Shaping a minibinder against an Acidithiobacillus ferredoxin

A phenylalanine on a strand of the target offers its ring to the binder, in a site that also includes prolines, valines and a glutamate. The target is a 4Fe-4S ferredoxin, iron-sulfur binding protein from Acidithiobacillus, or possibly one domain of it, and the binder is a helical minibinder of 93 residues. Every structure and binding effect here comes from computation, with nothing measured.

Target sequence: MGANDDMDPLLKPQTPMHEQERTPEFTEATAPKGLQHNHRVKAGVWGRLTVLEGALRYCLEDGSGRHWVLRADDSVWIPPDVPHRVEFMGPTRFYLSFWH

Starting binder sequence: GIKELKSILERIVEAIEKGELTLEKFDEFRKELKRLARKDPDLSEDVVRSIVFSFYMGSDEEDLKEVKELLEELIEAKDYKEIGELVRDFIQN

Computed backbone of the complex, before any changes:
Amino acid sequence: MGANDDMDPLLKPQTPMHEQERTPEFTEATAPKGLQHNHRVKAGVWGRLTVLEGALRYCLEDGSGRHWVLRADDSVWIPPDVPHRVEFMGPTRFYLSFWH
Amino acid sequence: GIKELKSILERIVEAIEKGELTLEKFDEFRKELKRLARKDPDLSEDVVRSIVFSFYMGSDEEDLKEVKELLEELIEAKDYKEIGELVRDFIQN
Repeated sequence: MGANDDMDPLLKPQTPMHEQERTPEFTEATAPKGLQHNHRVKAGVWGRLTVLEGALRYCLEDGSGRHWVLRADDSVWIPPDVPHRVEFMGPTRFYLSFWH
Repeated sequence: GIKELKSILERIVEAIEKGELTLEKFDEFRKELKRLARKDPDLSEDVVRSIVFSFYMGSDEEDLKEVKELLEELIEAKDYKEIGELVRDFIQN
């Protein structure tokens, strides 16, 4: 179950989605720097961030101030074209997947 | 081989230049890239995943321009080792 499943319906897909691709696994040391400041997933594509070990904070950069802490086995939907960033809370292993 | 990869990348660059790289069109190229990685033992799956990631994690014209520039560097690369290094540097910077 994703961390934002019980929240704003705009933060989760409202139609069936199919996973298209995954990234390699990242750590806090190898993560894309763009992910750690204001970044977006392409319009029409949903991202899903899955934490494998450790913890991180997923933050919306849309002016709302909303954020979620994700720990091992937690996932969060990343809506298309919505600015976001990630803050690591220590050593973390995670990956992204892309759905449409 | 590497010539097949570069041919795919050249077609992606052309589609970007013409303003014709829709999500559906990219999905066709993504499938071509994955097929190539399955048959070419020197092309790692992680390189393909990273190329696809760079496209999905960009939303505006400036992001697309940066992806195009990455692809142009990959087309000029000498071997798969250099391609992997270029993609890794792009993602991490």

In the starting model, the binder's helix 3 sets F53, Y56 and M57 against that phenylalanine, target F98. Helix 2 reaches target Q20, E21 and the loop around G44, while helix 5 meets target F26 and P32. Every change is made in the binder, and target residues are always marked as such. Each mutant is built on the running best, initially the starting design, and compared with it.

On helix 2, L23 rests against target G44, V45 and H100. Would L23→H make the binder better? Probably not; predicted binding looks worse. Histidine gives up all three contacts and only grazes target K42, and elsewhere the salt bridge from R49 to target E21 disappears. The polar, flat ring is probably a poor substitute for an aliphatic side chain against this loop.

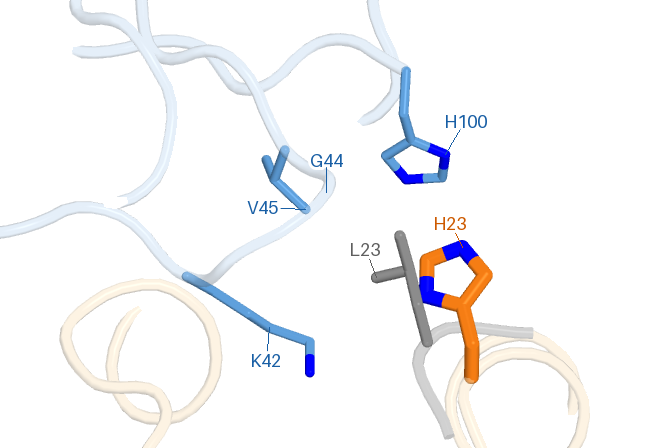
L23→H beside target K42, G44, V45 and H100, with the old side chain in gray, the new one in orange and target residues in blue. Only one of the repeated predictions is pictured each time, with dashes for its possible hydrogen bonds; some don't hold up in repeat predictions, and the text doesn't count them.

Is binding to the target worse or better with L23→I, which alters the same leucine beside target G44, V45 and H100? Neither; it is predicted to be unchanged, and L23 stays. Isoleucine keeps all three partners and adds target K42. The position seems to accept either branching pattern as long as the side chain remains hydrophobic.

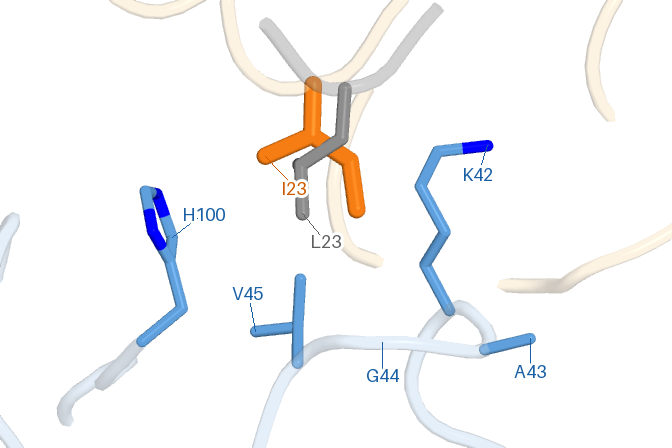
L23→I with target K42, A43, G44, V45 and H100.

F55, on helix 3, lies against target K42. Will the target be bound less tightly after F55→Q? No, about equally tightly in the prediction. Glutamine hardly reaches the lysine, but the binder's own F26 now touches it, which may compensate. The salt bridge from R49 to target E21 is lost here too, without an evident cost.

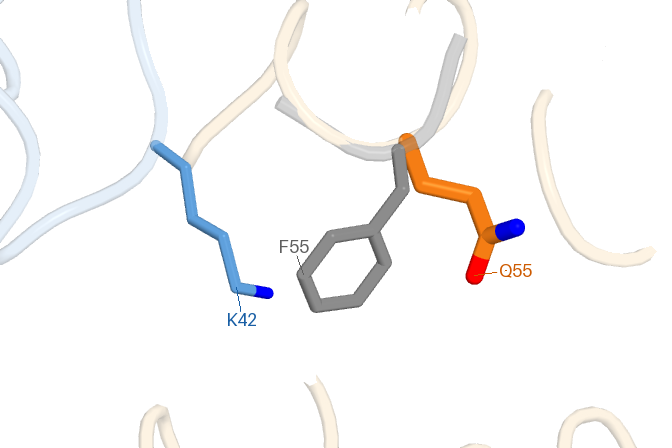
F55→Q next to target K42.

Y56, also on helix 3, touches target V45 and F98 and forms a backbone-to-backbone hydrogen bond with target K42. How does the Y56→K mutant compare with the running best in affinity? It is predicted to fall far short. The binder can no longer be placed reliably on the target, so there are no new contacts to interpret. A likely reason is that a flexible, charged side chain cannot replace a ring on this hydrophobic surface.

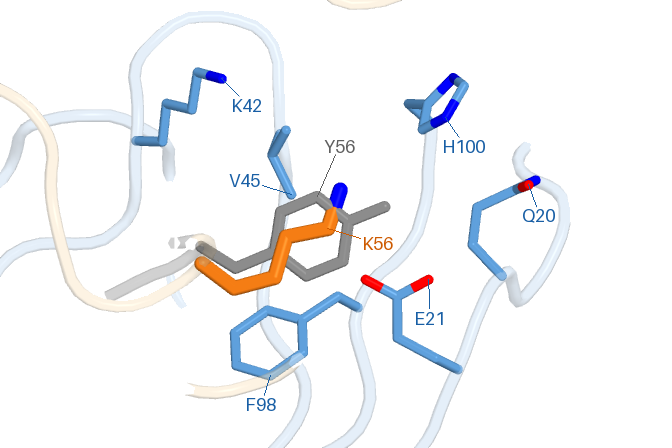
Y56→K among target Q20, E21, K42, V45, F98 and H100.

Near the end of helix 5, Q92 only brushes target T30, P32 and K33. What happens to binding if we go with Q92→S? Nothing really; the prediction is roughly unchanged. Serine forms a backbone-to-backbone hydrogen bond with target K33, but that bond uses no side-chain atoms and seems to add little by itself.

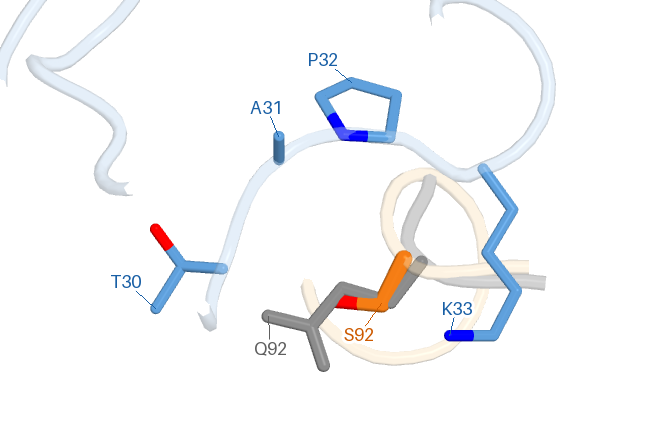
Q92→S alongside target T30, A31, P32 and K33.

M57 reaches from helix 3 to target H39, V41 and F98. Is M57→V a gain, a loss or neutral for binding? Neutral, as modelled. The shorter valine loses target V41 but still meets target H39 and F98, which apparently preserves enough of the packing.

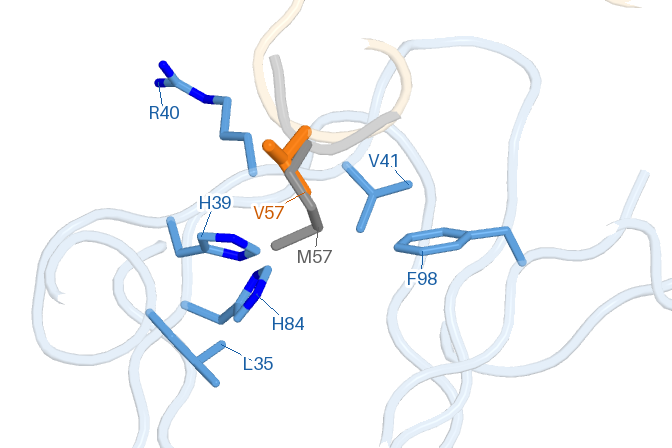
M57→V near target H39, R40, V41 and F98.

Would Y56→F, which removes the hydroxyl from the ring lying on target V45 and F98, make the binder better? Probably not; predicted binding looks unchanged. Phenylalanine retains both contacts and the backbone bond to target K42, while D27 gains a hydrogen bond to target H100. This suggests that the ring is the useful part of the tyrosine.

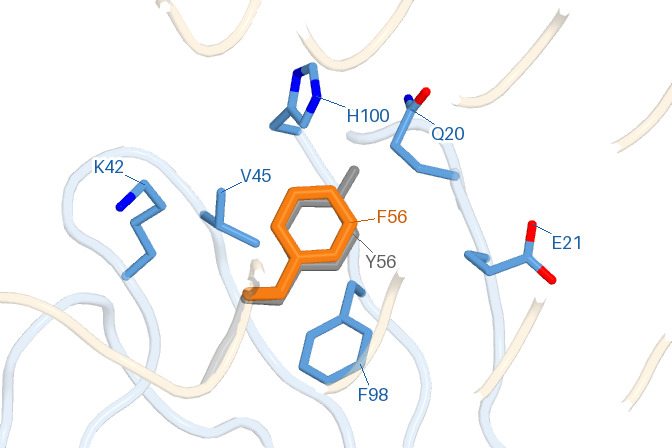
Y56→F with target K42, V45, F98 and H100.

D27 on helix 2 sits just within reach of target Q20 and H100, and Y56 covers target V45 and F98. Is binding worse or better with D27→L and Y56→L together? Worse, in the prediction. L27 settles against target H100, and L56 keeps target F98 and the backbone bond but loses target V45. R49 also lets go of target E21 and R22. Losing the ring would fit the other results at position 56, although neither change is tested alone.

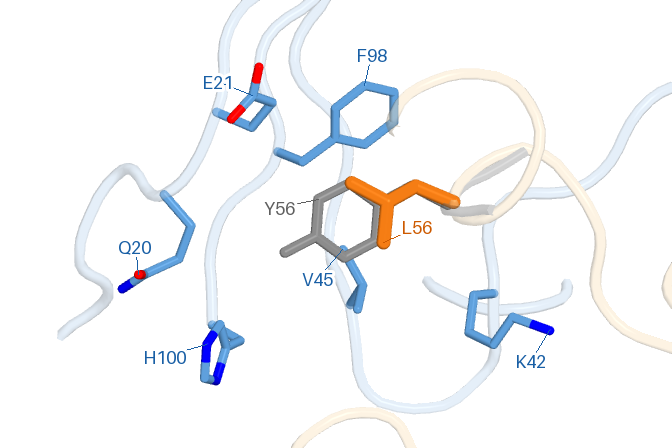
Y56→L with target Q20, E21, K42, V45, F98 and H100.

V52 on helix 3 touches target E21, which already has salt bridges to the binder's K34 and R49. Will the target be bound less tightly after V52→K? Yes, less tightly, by the computation. The new lysine forms its own salt bridge with the glutamate, but both existing bridges vanish. Three positive side chains probably compete for one carboxylate and repel each other.

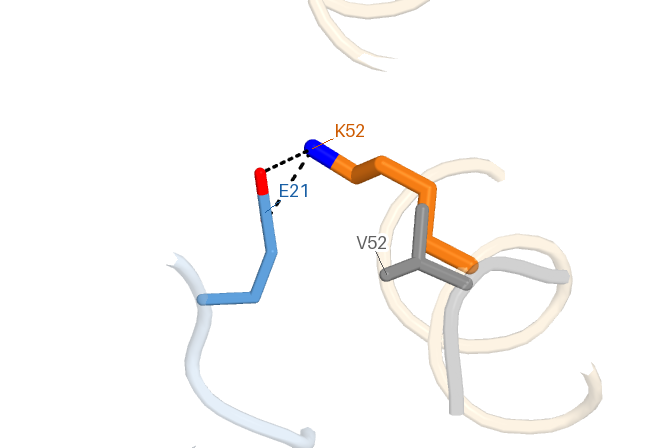
V52→K beside target E21.

Q92 still makes only glancing contact with target T30, P32 and K33. How does the Q92→I mutant compare with the running best? Its predicted affinity is a close match, so the starting design remains in place. Like serine, isoleucine makes the backbone bond to target K33, and its hydrophobic bulk brings no apparent benefit.

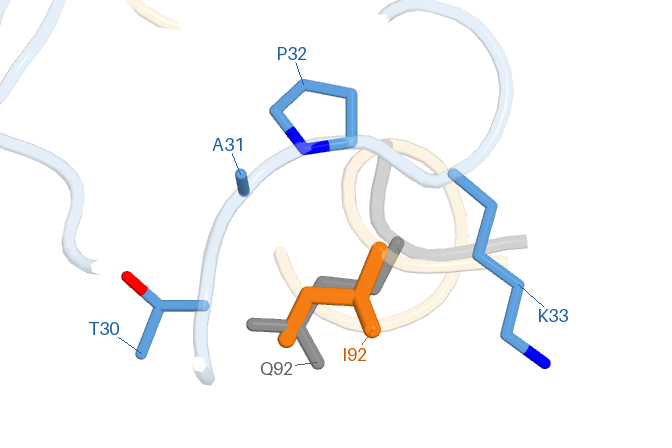
Q92→I near target T30, A31, P32 and K33.

What happens to binding if that same loosely engaged glutamine undergoes Q92→H? It is predicted to improve, and this mutant becomes the running best. Histidine makes the backbone bond to target K33, but also lies against target T30 and hydrogen-bonds to its backbone. Serine and isoleucine make neither of those extra contacts, so the hold on the threonine is the likeliest source of the gain.

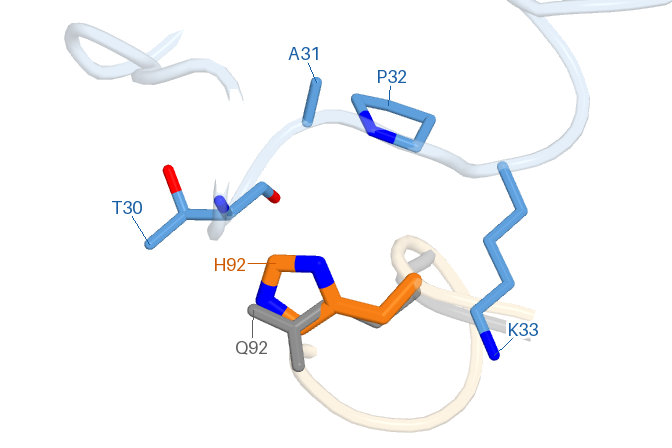
Q92→H with target T30, A31, P32 and K33.

Next door on helix 5, I91 leans on target F26. Should I91→W count as a gain, a loss or neutral? A predicted loss, so I91 stays. Tryptophan keeps target F26 and extends to target P24, but R49 loses its packing against target P24 and E21. The large ring may take space that the arginine was using.

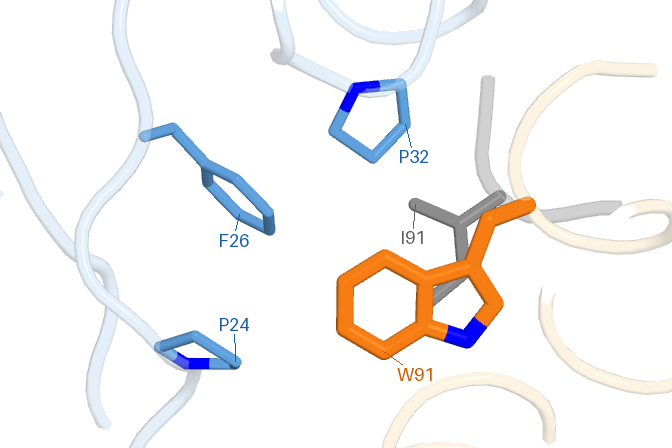
I91→W among target P24, F26 and P32.

K34 on helix 2 forms a salt bridge with target E21, and F55 on helix 3 rests on target K42. Would K34→H together with F55→Y make the binder better? Probably, yes; predicted binding improves, and both are carried forward. H34 hydrogen-bonds to target E21, and Y55 stays on target K42. R30 and Y56 now touch the glutamate as R49 leaves it, and H92 loses its hydrogen bond to target T30. A better fit around the glutamate may explain the gain, but the credit cannot be assigned to either change.

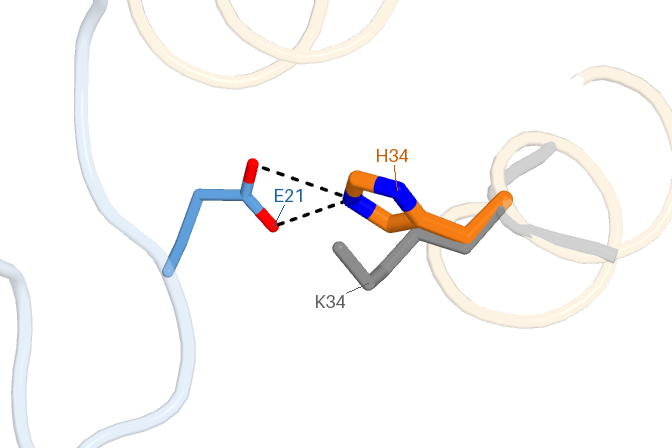
K34→H next to target E21.

S50 on helix 3 scarcely reaches target P24. Is binding worse or better with S50→L? Better, as computed, and L50 joins the running best. Leucine lies against both target P24 and F26, plausibly covering a hydrophobic patch for which serine is too small and polar. Contacts from helix 5 shift as well: I91 leaves target F26 and takes over from H92 the backbone bond to target K33.

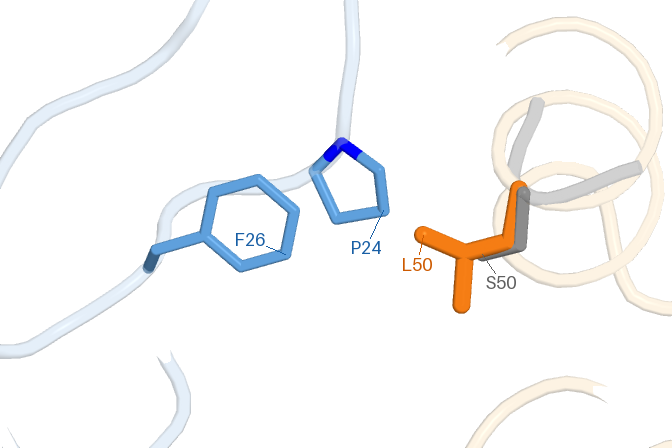
S50→L beside target P24 and F26.

R49 on helix 3 now rests on target T23 and P24, while H92 hydrogen-bonds to the backbone of target A31. Will the target be bound less tightly after R49→H and H92→N? Yes, the prediction is for weaker binding, and neither is kept. H49 retains target P24 and gains hydrogen bonds to target E21 and the backbone of target R22, whereas N92 only skims target T30, A31 and K33. The looser contact at 92 may outweigh the new bonds, but either change could be responsible.

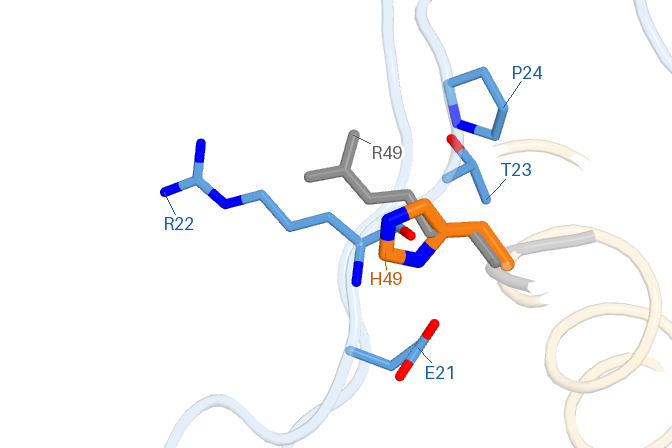
R49→H with target E21, R22, T23 and P24.

How does H92→I, which replaces the histidine bonded to the backbone of target A31, compare with the running best? It matches closely in predicted affinity, and H92 stays. Isoleucine exchanges the hydrogen bond for packing against target T30. Histidine outperforms isoleucine in the starting background, so its advantage seems to depend on the surrounding contacts, which have since shifted.

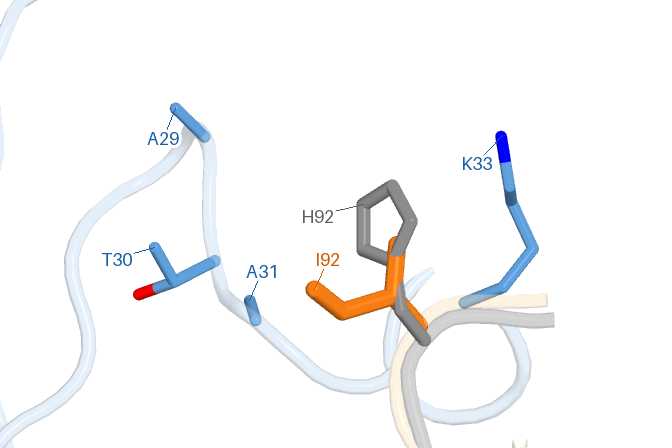
H92→I alongside target A29, T30, A31 and K33.

D27 remains at the fringe of target Q20 and H100. What happens to binding with D27→N? Very little; it is expected to stay about the same, and D27 is retained. Asparagine sits against target H100, and Y56 gains a hydrogen bond to that histidine. These additions bring no clear benefit, and the negative charge at 27 appears dispensable.

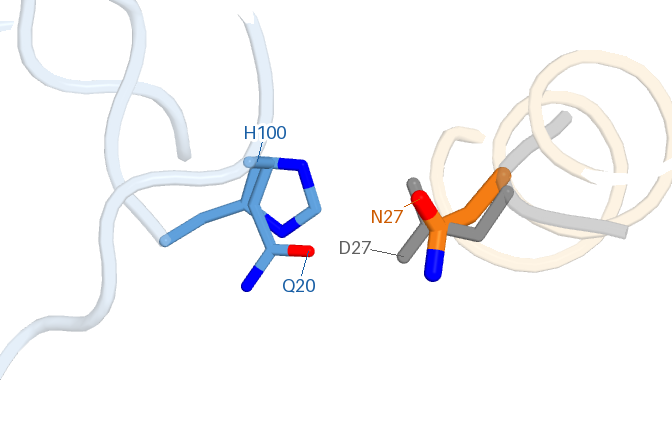
D27→N near target Q20 and H100.

F53, on helix 3, touches target T23, P32, L96 and F98. Is F53→A a gain, a loss or neutral? A predicted gain, making this mutant the running best. Alanine keeps only target F98, while I91 regains target F26 and R49 regains target E21. The contacts alone do not explain the improvement. Possibly the bulky ring hinders the fit of its neighbours, and in the resulting model target P32 and L96 are still covered, by M57.

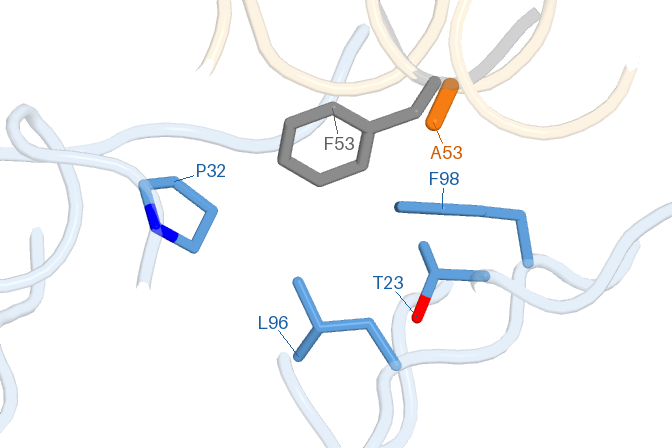
F53→A among target T23, P32, L96 and F98.

R49 now lies against target E21 and P24. Would R49→K make the binder better? Probably not; computed binding looks unchanged, and arginine stays. Lysine touches the same two residues, suggesting that either long, positive side chain serves here.

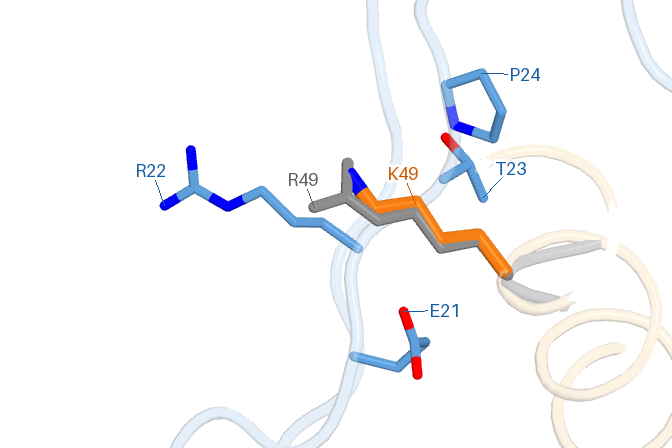
R49→K beside target E21, R22, T23 and P24.

The best design overall is the F53→A mutant, which also carries Q92→H, K34→H, F55→Y and S50→L. It is predicted to bind far better than the start, and its interface is modelled with confidence.

Final binder sequence: GIKELKSILERIVEAIEKGELTLEKFDEFRKELHRLARKDPDLSEDVVRLIVASYYMGSDEEDLKEVKELLEELIEAKDYKEIGELVRDFIHN

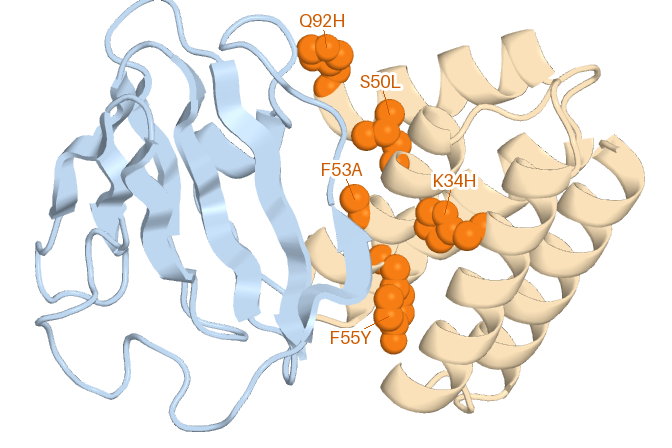
The whole final complex, with the target in pale blue, the binder in pale orange and the side chains that differ from the start as orange spheres.

The predictions favor a hydrophobic face on helix 3, with each side chain sized to its place. Position 56 calls for an aromatic ring, tyrosine or phenylalanine, over target V45 and F98, with its backbone bonded to target K42. Leucine at 50 suits target P24 and F26, alanine is preferred to phenylalanine at 53, at least with L50 present, and methionine or valine serves at 57. On the flanking helices, the models favor leucine or isoleucine at 23 against target G44 and V45, and isoleucine at 91 against target F26 and P32.

Among the polar contacts, the favored design hydrogen-bonds R30 to target Q20 and H34 to target E21, and rests Y55 on target K42, with H34 and Y55 supported only as a pair. Arginine or lysine fits at 49. Histidine suits 92 beside target T30, though isoleucine matches it in a later background. The predictions argue against lysine at 56, histidine at 23, tryptophan at 91 and an extra positive charge crowding target E21 from 52. A new contact is best judged together with the contacts it displaces.